Q: How does a nanobody grip a site made of strands and loops, where hydrophobic and aromatic side chains lie among charged ones and exposed backbone groups? The target is a DUF295 domain-containing protein from Strongyloidea.

Target sequence: MLSPIATVLLVVLVEWTTSSSSSCDPHLLELCPRCCAMLFSNYDCDIKEVLRLKVNGNGVLGAIWDDAPVAAIVRSGCLLELWDFRNQTGSHRSFGLDGYEIYQFDRYGFESVASSARCTCIK

Starting nanobody: QVQLVESGGGLVQAGGSLRLSCAASGYTGSIQFTGWYRQAPGKERELVAGIVISDDNTYYADSVKGRFTISRDNAKNTVYLQMNSLKPEDTAVYYCAALDRLRPGYLYWGQGTQVTVSS

Predicted structure:
Amino acid sequence: MLSPIATVLLVVLVEWTTSSSSSCDPHLLELCPRCCAMLFSNYDCDIKEVLRLKVNGNGVLGAIWDDAPVAAIVRSGCLLELWDFRNQTGSHRSFGLDGYEIYQFDRYGFESVASSARCTCIK
Amino acid sequence: QVQLVESGGGLVQAGGSLRLSCAASGYTGSIQFTGWYRQAPGKERELVAGIVISDDNTYYADSVKGRFTISRDNAKNTVYLQMNSLKPEDTAVYYCAALDRLRPGYLYWGQGTQVTVSS
């Protein structure tokens, strides 16, 4: 007879393990003091696969990063803007100035969509 | 949902002034940022001035610093852009935009108002 305690422990362990494997760390911004935002091609925010956007960074994401970003870390007080076209037109998303620092783009329908960006720090 | 309505655009001679208004209506209590963007023909839409609602910190693009002033009137849910010493290169459609904490990732946009500065 399986005890109720064993069932509860299995559920807790699964949730804990899943949650901890998907987290980004905003302290990664300490590796780039002049960065407005960091764009990642994975949800684990692996620093080996990062595009650094400096304050007032503006333009095309480039051949490697076009349609690649899936997540971002945005410095507090800054606003990251993304567009699906290279000329900052079409679908548009804005991240920052809302109390969050970490954004996973699948939650906004923008996973692997962006082709251009602008990052502006307001404070 | 939030609605933004711009007013105050028009035709003005170089060196003149205009005051744009952005009136917000609907569920406005969670707006965290209001900005003025502009777009000239053939150019990218750019943020020219912005205000963070919680602390009134302001932003100005280098091209407008010292000439444009953003301010707000909380009682009217309105944000203003005072544009002084206008130049022909300020000619654009000006858009009010707002960031709402309850709809992260998206900006609300007004319809735009034309500003034309003749030499």
């Amino acid at each position: 007879m399986l005890s109720p305690i064993a069932t509860v422990l299995l559920v807790v362990l699964v949730e804990w393990t899943t949650s901890s494997s998907s987290s980004c760390d905003p302290h990664l911004l300490e590796l780039c003091p002049r960065c407005c935002a960091m764009l990642f091609s994975n949800y684990d925010c692996d620093i080996k696969e990062v595009l650094r956007l400096k304050v007032n960074g503006n333009g095309v994401l480039g051949a490697i990063w076009d349609d690649a970003p899936v997540a971002a870390i945005v410095r507090s007080g800054c606003l990251l803007e993304l567009w699906d076209f290279r000329n900052q037109t079409g679908s548009h998303r804005s991240f920052g100035l809302d109390g969050y620092e970490i954004y996973q783009f699948d939650r906004y329908g923008f996973e692997s969509v962006a082709s251009s960006a602008r990052c502006t720090c307001i404070k | 949902q939030v609605q933004l309505v711009e007013s105050g655009g028009g035709l003005v001679q170089a060196g003149g002034s205009l005051r744009l208004s952005c009136a917000a209506s609907g569920y406005t209590g969670s707006i965290q940022f209001t900005g003025w963007y502009r777009q000239a023909p053939g150019k990218e839409r750019e943020l020219v001035a912005g205000i963070v609602i919680s602390d009134d910190n302001t932003y100005y693009a280098d091209s407008v610093k010292g000439r444009f002033t953003i301010s707000r009137d909380n009682a009217k849910n309105t944000v203003y852009l005072q544009m002084n010493s206008l130049k022909p290169e300020d000619t654009a459609v000006y858009y009010c935009a707002a960031l709402d904490r309850l709809r992260p990732g998206y900006l609300y946009w007004g319809q735009g108002t034309q500003v034309t500065v003749s030499s």

A: It has to cover the nonpolar surfaces while finding partners for the polar groups it buries. Each effect here rests on a computed assessment of a predicted structure, with nothing measured. Numbering is sequential along each chain, not by an antibody scheme, and each mutant is compared with its parent, the best nanobody so far.

Q: What comes of leucine in place of Phe33 and phenylalanine in place of Tyr106?

A: The pair is expected to reduce affinity. In the parent, Phe33 of CDR1 rests against target Leu97 and Ile122, while Tyr106 of CDR3 hydrogen-bonds to target Arg93 and the backbone of target Tyr108. The mutant has no reliable pose, so the lost ring, the lost hydroxyl or both could be responsible.

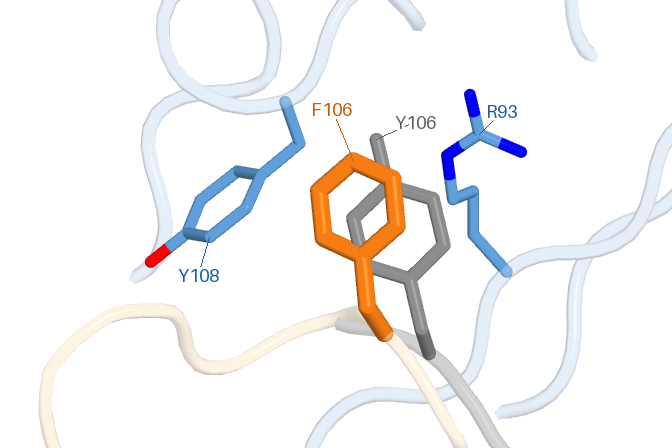
Phenylalanine in place of Tyr106, with the old side chain gray, the new one orange, and target Arg93 and Tyr108 blue. Only one of the repeated predictions is pictured each time, with dashes for its possible hydrogen bonds; the description keeps to bonds found in a majority of the models.

Q: And valine in place of Thr34, with asparagine in place of Pro104?

A: This is predicted to diminish binding. Thr34 in CDR1 makes no consistent target contact, whereas Pro104 in CDR3 lies against target Tyr108. A polar amide may suit that ring poorly, but the mutant's placement is uncertain and neither mutation is isolated.

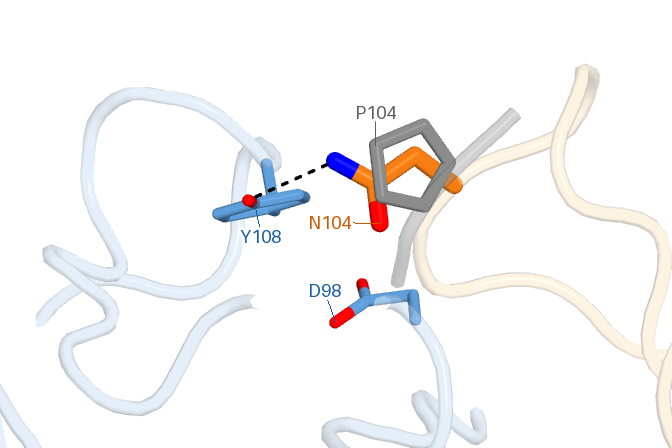
Asparagine in place of Pro104, near target Asp98 and Tyr108.

Q: What about isoleucine in place of Gly105?

A: Reduced affinity is expected. This CDR3 glycine forms a backbone-to-backbone hydrogen bond with Ser94 on a target strand, and the mutant finds no dependable pose. A bulky, branched side chain plausibly keeps the two backbones apart.

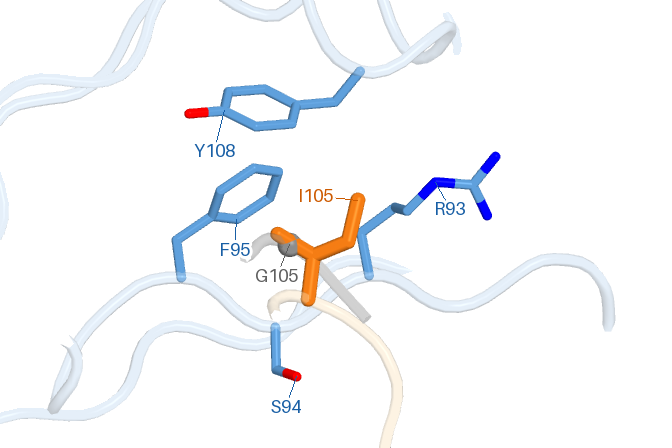
Isoleucine in place of Gly105, with target Arg93, Ser94, Phe95 and Tyr108.

Q: How does threonine in place of Phe33 fare alongside methionine in place of Leu99?

A: Together they are predicted to diminish binding. Threonine offers target Leu97 and Ile122 much less nonpolar surface, and methionine is more flexible than the CDR3 leucine that meets target Asp98. Either could matter, but the new contacts cannot be modelled with confidence.

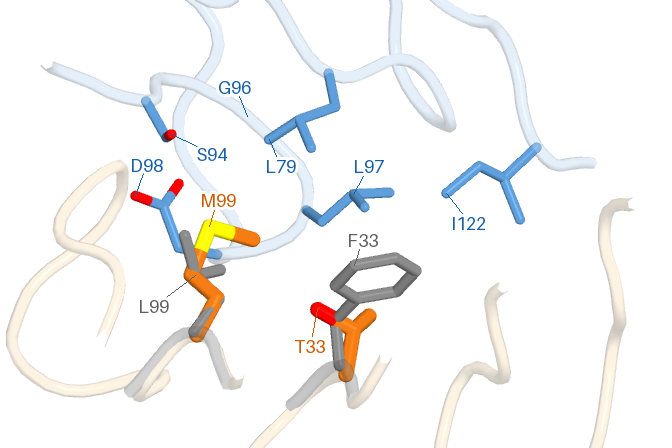
Threonine in place of Phe33 and methionine in place of Leu99, laid onto the parent's pose beside target Leu97, Asp98 and Ile122.

Q: What happens with lysine in place of Arg101 and alanine in place of Gly105?

A: This mutant is expected to enhance affinity, and it becomes the parent. In CDR3, Arg101 only grazes target Asp98, whereas lysine settles against it. Alanine keeps the backbone bond to target Ser94 and adds contact with target Phe95 and Tyr108, suggesting room for a methyl group where isoleucine seems too big. Binder Tyr106 loses its hydrogen bond to target Arg93, and neither mutation can take sole credit for the net gain.

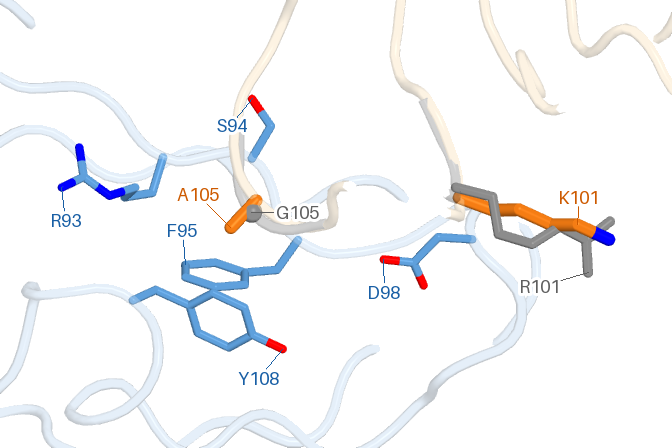
Alanine in place of Gly105 and lysine in place of Arg101, with target Ser94, Phe95, Asp98 and Tyr108.

Q: What of isoleucine in place of Thr58 and leucine in place of Tyr59?

A: They are predicted to diminish binding sharply. In CDR2, Thr58 just brushes target Ile122, while Tyr59 lies across target Thr120 and Ile122. Losing that broad ring is a plausible cause, though the mutant gives no trustworthy pose to confirm it.

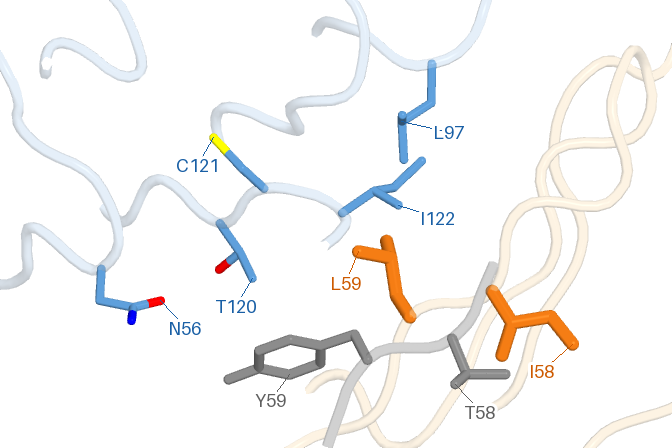
Isoleucine in place of Thr58 and leucine in place of Tyr59, near target Thr120 and Ile122.

Q: And histidine in place of both Pro104 and Ala105?

A: A large reduction in affinity is expected, with no settled pose. The parent's two compact residues sit against target Tyr108, with alanine also touching target Phe95. Two polar rings may crowd this patch and disturb the backbone bond to target Ser94.

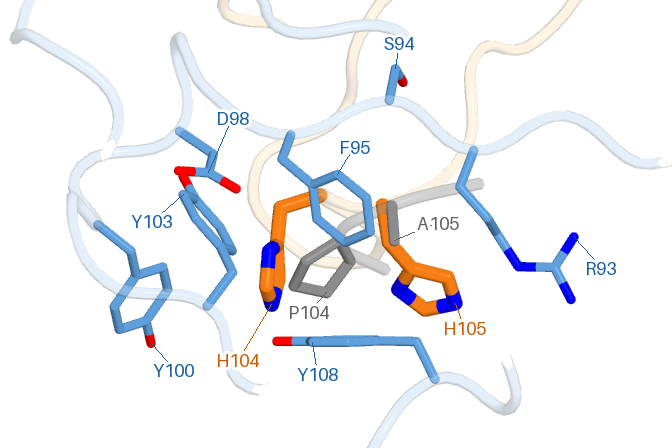
Histidine in place of Pro104 and Ala105, with target Ser94, Phe95, Tyr100, Tyr103 and Tyr108.

Q: What does serine in place of Asn57 do?

A: Predicted binding is about the same, so the parent stays. This CDR2 asparagine touches target Lys123 and hydrogen-bonds to its backbone. Serine keeps the contact without the bond, while binder Val52 gains contact with that lysine and binder Asp55 forms a salt bridge to it. The changes may cancel.

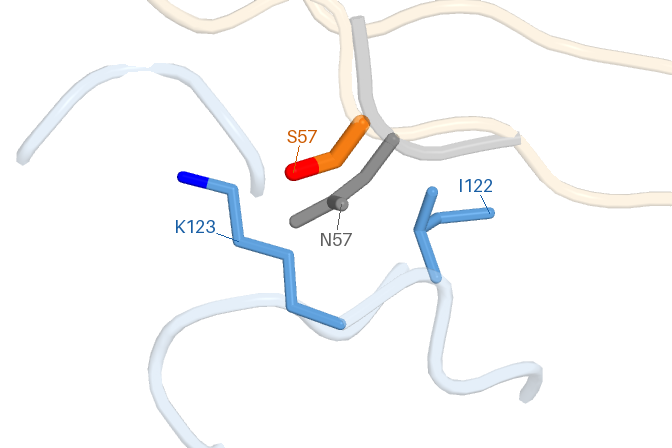
Serine in place of Asn57, beside target Ile122 and Lys123.

Q: How about leucine in place of Pro104?

A: It is expected to reduce affinity. Leucine keeps proline's contact with target Tyr108 and adds target Asp98 and Tyr100, while binder Tyr106 regains its bond to target Arg93. However, binder Lys101 loses contact with target Asp98. Leucine may displace it, but the contacts do not clearly explain the result.

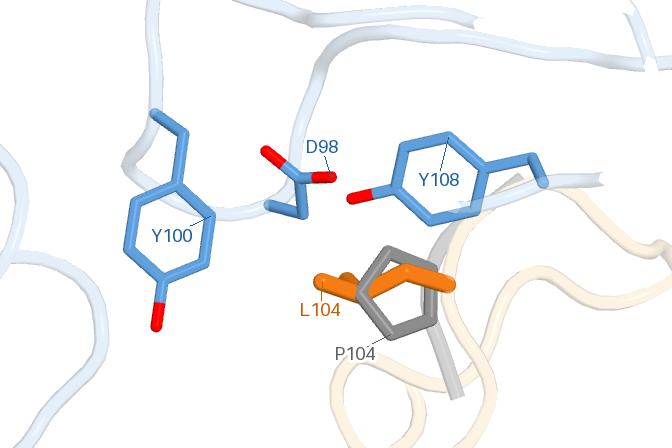
Leucine in place of Pro104, with target Asp98, Tyr100 and Tyr108.

Q: What follows from serine in place of Thr58 and histidine in place of Tyr59?

A: Binding is predicted to diminish greatly, and the mutant cannot be placed reliably. Histidine keeps a ring, but a smaller, more polar one that may cover target Thr120 and Ile122 poorly. The serine could also contribute.

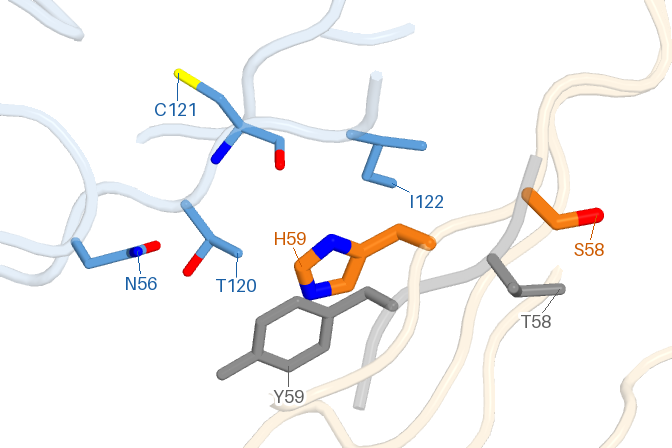
Serine in place of Thr58 and histidine in place of Tyr59, near target Thr120 and Ile122.

Q: And valine in place of Pro104?

A: Valine is predicted to boost binding and is carried forward. Where proline meets only target Tyr108, valine also touches target Tyr100 and Tyr103. Binder Leu99 gains contact with target Leu97, and binder Tyr106 recovers its bond to target Arg93. A short, branched side chain apparently fits among these tyrosines without costing binder Lys101 its contact, as leucine does.

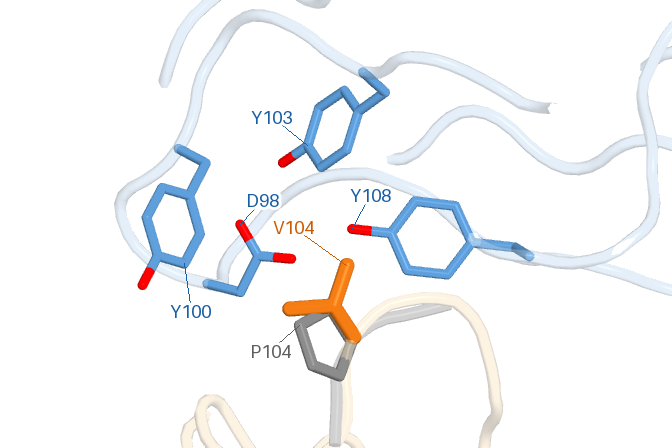
Valine in place of Pro104, with target Asp98, Tyr100, Tyr103 and Tyr108.

Q: What is the effect of methionine in place of Tyr106?

A: It is expected to reduce affinity. Methionine still lies along target Arg93, but the hydrogen bonds to that residue and to the backbone of target Tyr108 disappear. Nonpolar contact alone seems a poor substitute for the ring and its hydroxyl.

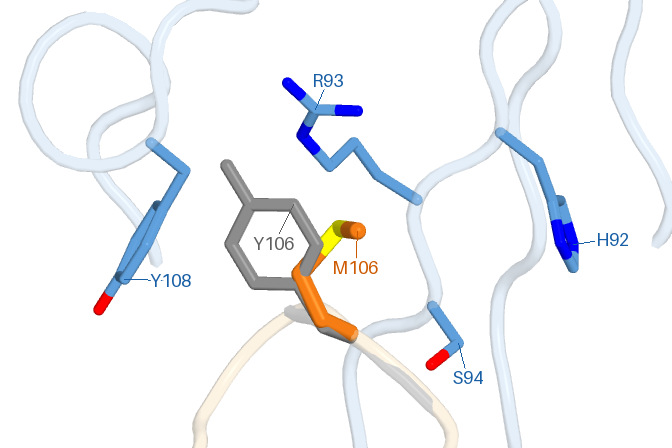
Methionine in place of Tyr106, beside target Arg93 and Tyr108.

Q: What about phenylalanine in place of Leu99 with isoleucine in place of Val104?

A: The prediction is for greatly diminished binding. Leu99 sits against target Leu97 and Asp98, and Val104 among the three target tyrosines. Both replacements are larger, so crowding is possible, but no convincing pose shows where.

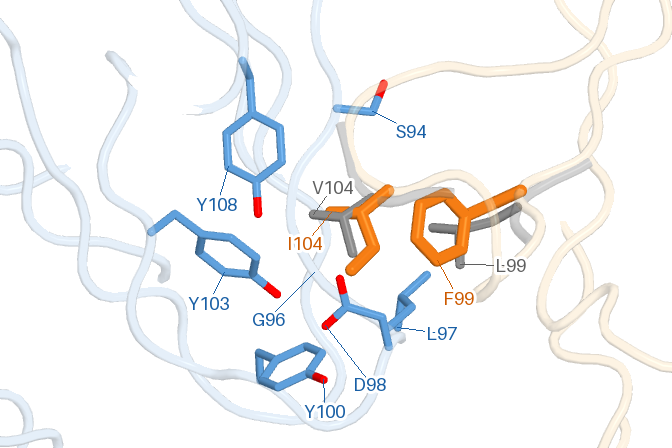
Phenylalanine in place of Leu99 and isoleucine in place of Val104, with target Leu97, Asp98, Tyr100, Tyr103 and Tyr108.

Q: And histidine in place of Tyr59 with phenylalanine in place of Leu107?

A: These are expected to reduce affinity steeply, leaving the pose uncertain. One shrinks the ring over target Thr120 and Ile122, and the other adds bulk where CDR3 meets target Ser94. Tyr59 again looks important, this time with Thr58 intact, although its effect is not isolated.

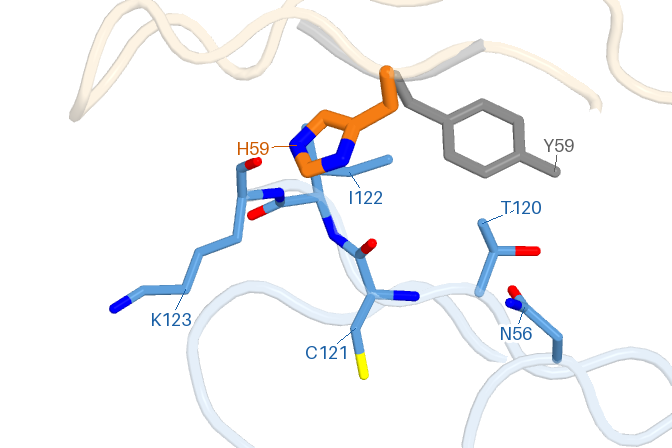
Histidine in place of Tyr59, laid onto the parent's pose near target Thr120, Ile122 and Lys123.

Q: How do asparagine in place of Gln32 and valine in place of Leu99 fare?

A: They are predicted to boost binding, and both enter the parent. Gln32 in CDR1 hardly reaches target Leu97, whereas the shorter asparagine hydrogen-bonds to its backbone. Valine preserves leucine's contacts with target Leu97 and Asp98. The gain may come from the new bond, the trimmer side chain or both.

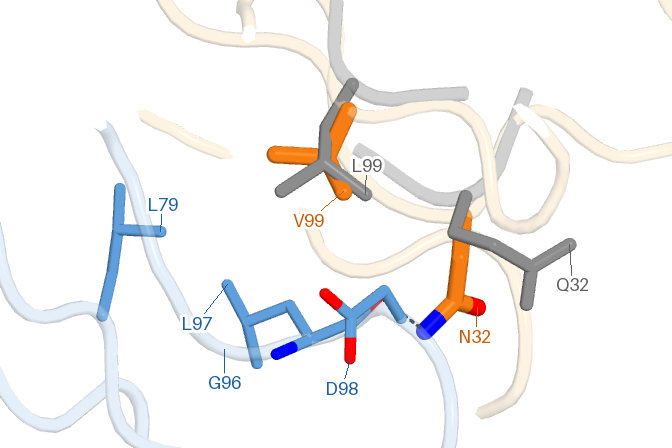
Asparagine in place of Gln32 and valine in place of Leu99, with target Gly96, Leu97 and Asp98.

Q: What does serine in place of Asn57 do in this parent?

A: Expected affinity is essentially unchanged, and asparagine stays. Here Asn57 only skims target Ile122 and Lys123. Serine rests against that lysine and binder Asp55 again forms a salt bridge to it, perhaps too exposed to water to add much.

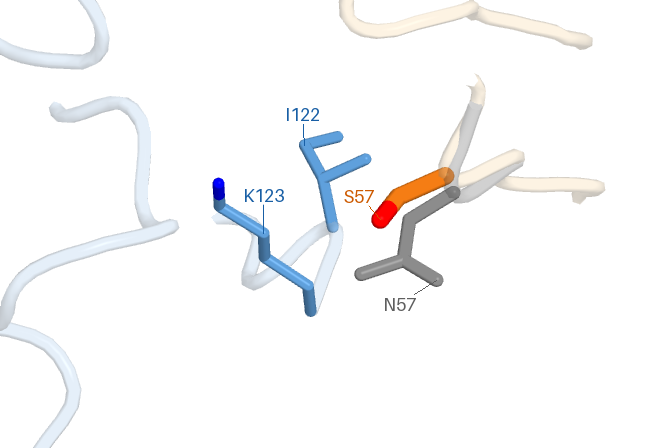
Serine in place of Asn57, with target Ile122 and Lys123.

Q: And arginine in place of Asn57 with proline in place of Val104?

A: This combination is predicted to diminish binding. Arginine hydrogen-bonds to the backbone of target Ile122 and touches target Lys123. Proline keeps target Tyr100 and Tyr108 but loses target Tyr103. The earlier single mutation favors valine, which makes proline the likelier cause.

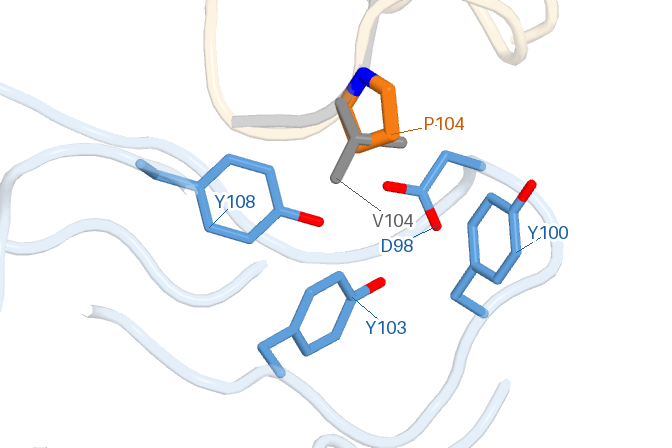
Proline in place of Val104, with target Asp98, Tyr100, Tyr103 and Tyr108.

Q: Which design comes out best overall?

A: The one carrying Asn32, Val99, Lys101, Val104 and Ala105. Together these mutations are expected to enhance affinity greatly over the start, and the interface is modelled with confidence.

Its sequence: QVQLVESGGGLVQAGGSLRLSCAASGYTGSINFTGWYRQAPGKERELVAGIVISDDNTYYADSVKGRFTISRDNAKNTVYLQMNSLKPEDTAVYYCAAVDKLRVAYLYWGQGTQVTVSS

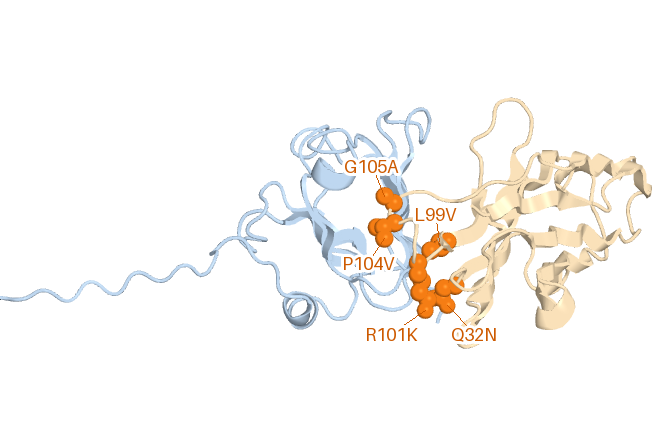
The whole final complex, with the target pale blue, the binder pale orange and the side chains that differ from the start as orange spheres.

Q: So what does this target want from a binder?

A: The predictions favor compact nonpolar residues in CDR3: valine at 104 among target Tyr100, Tyr103 and Tyr108, and alanine at 105, touching target Phe95 while its backbone pairs with target Ser94. They also favor tyrosine at 106, able to hydrogen-bond to target Arg93.

With support only from paired mutations, they favor asparagine at 32, valine at 99 and lysine at 101 around target Leu97 and Asp98, and keeping the binder's Phe33 and Tyr59 rings against target Ile122. Binder position 57 accepts asparagine or serine about equally. The changes they disfavor are side chains larger than valine at 104, bulk at 105, and giving up the original aromatic residues at 33, 59 and 106.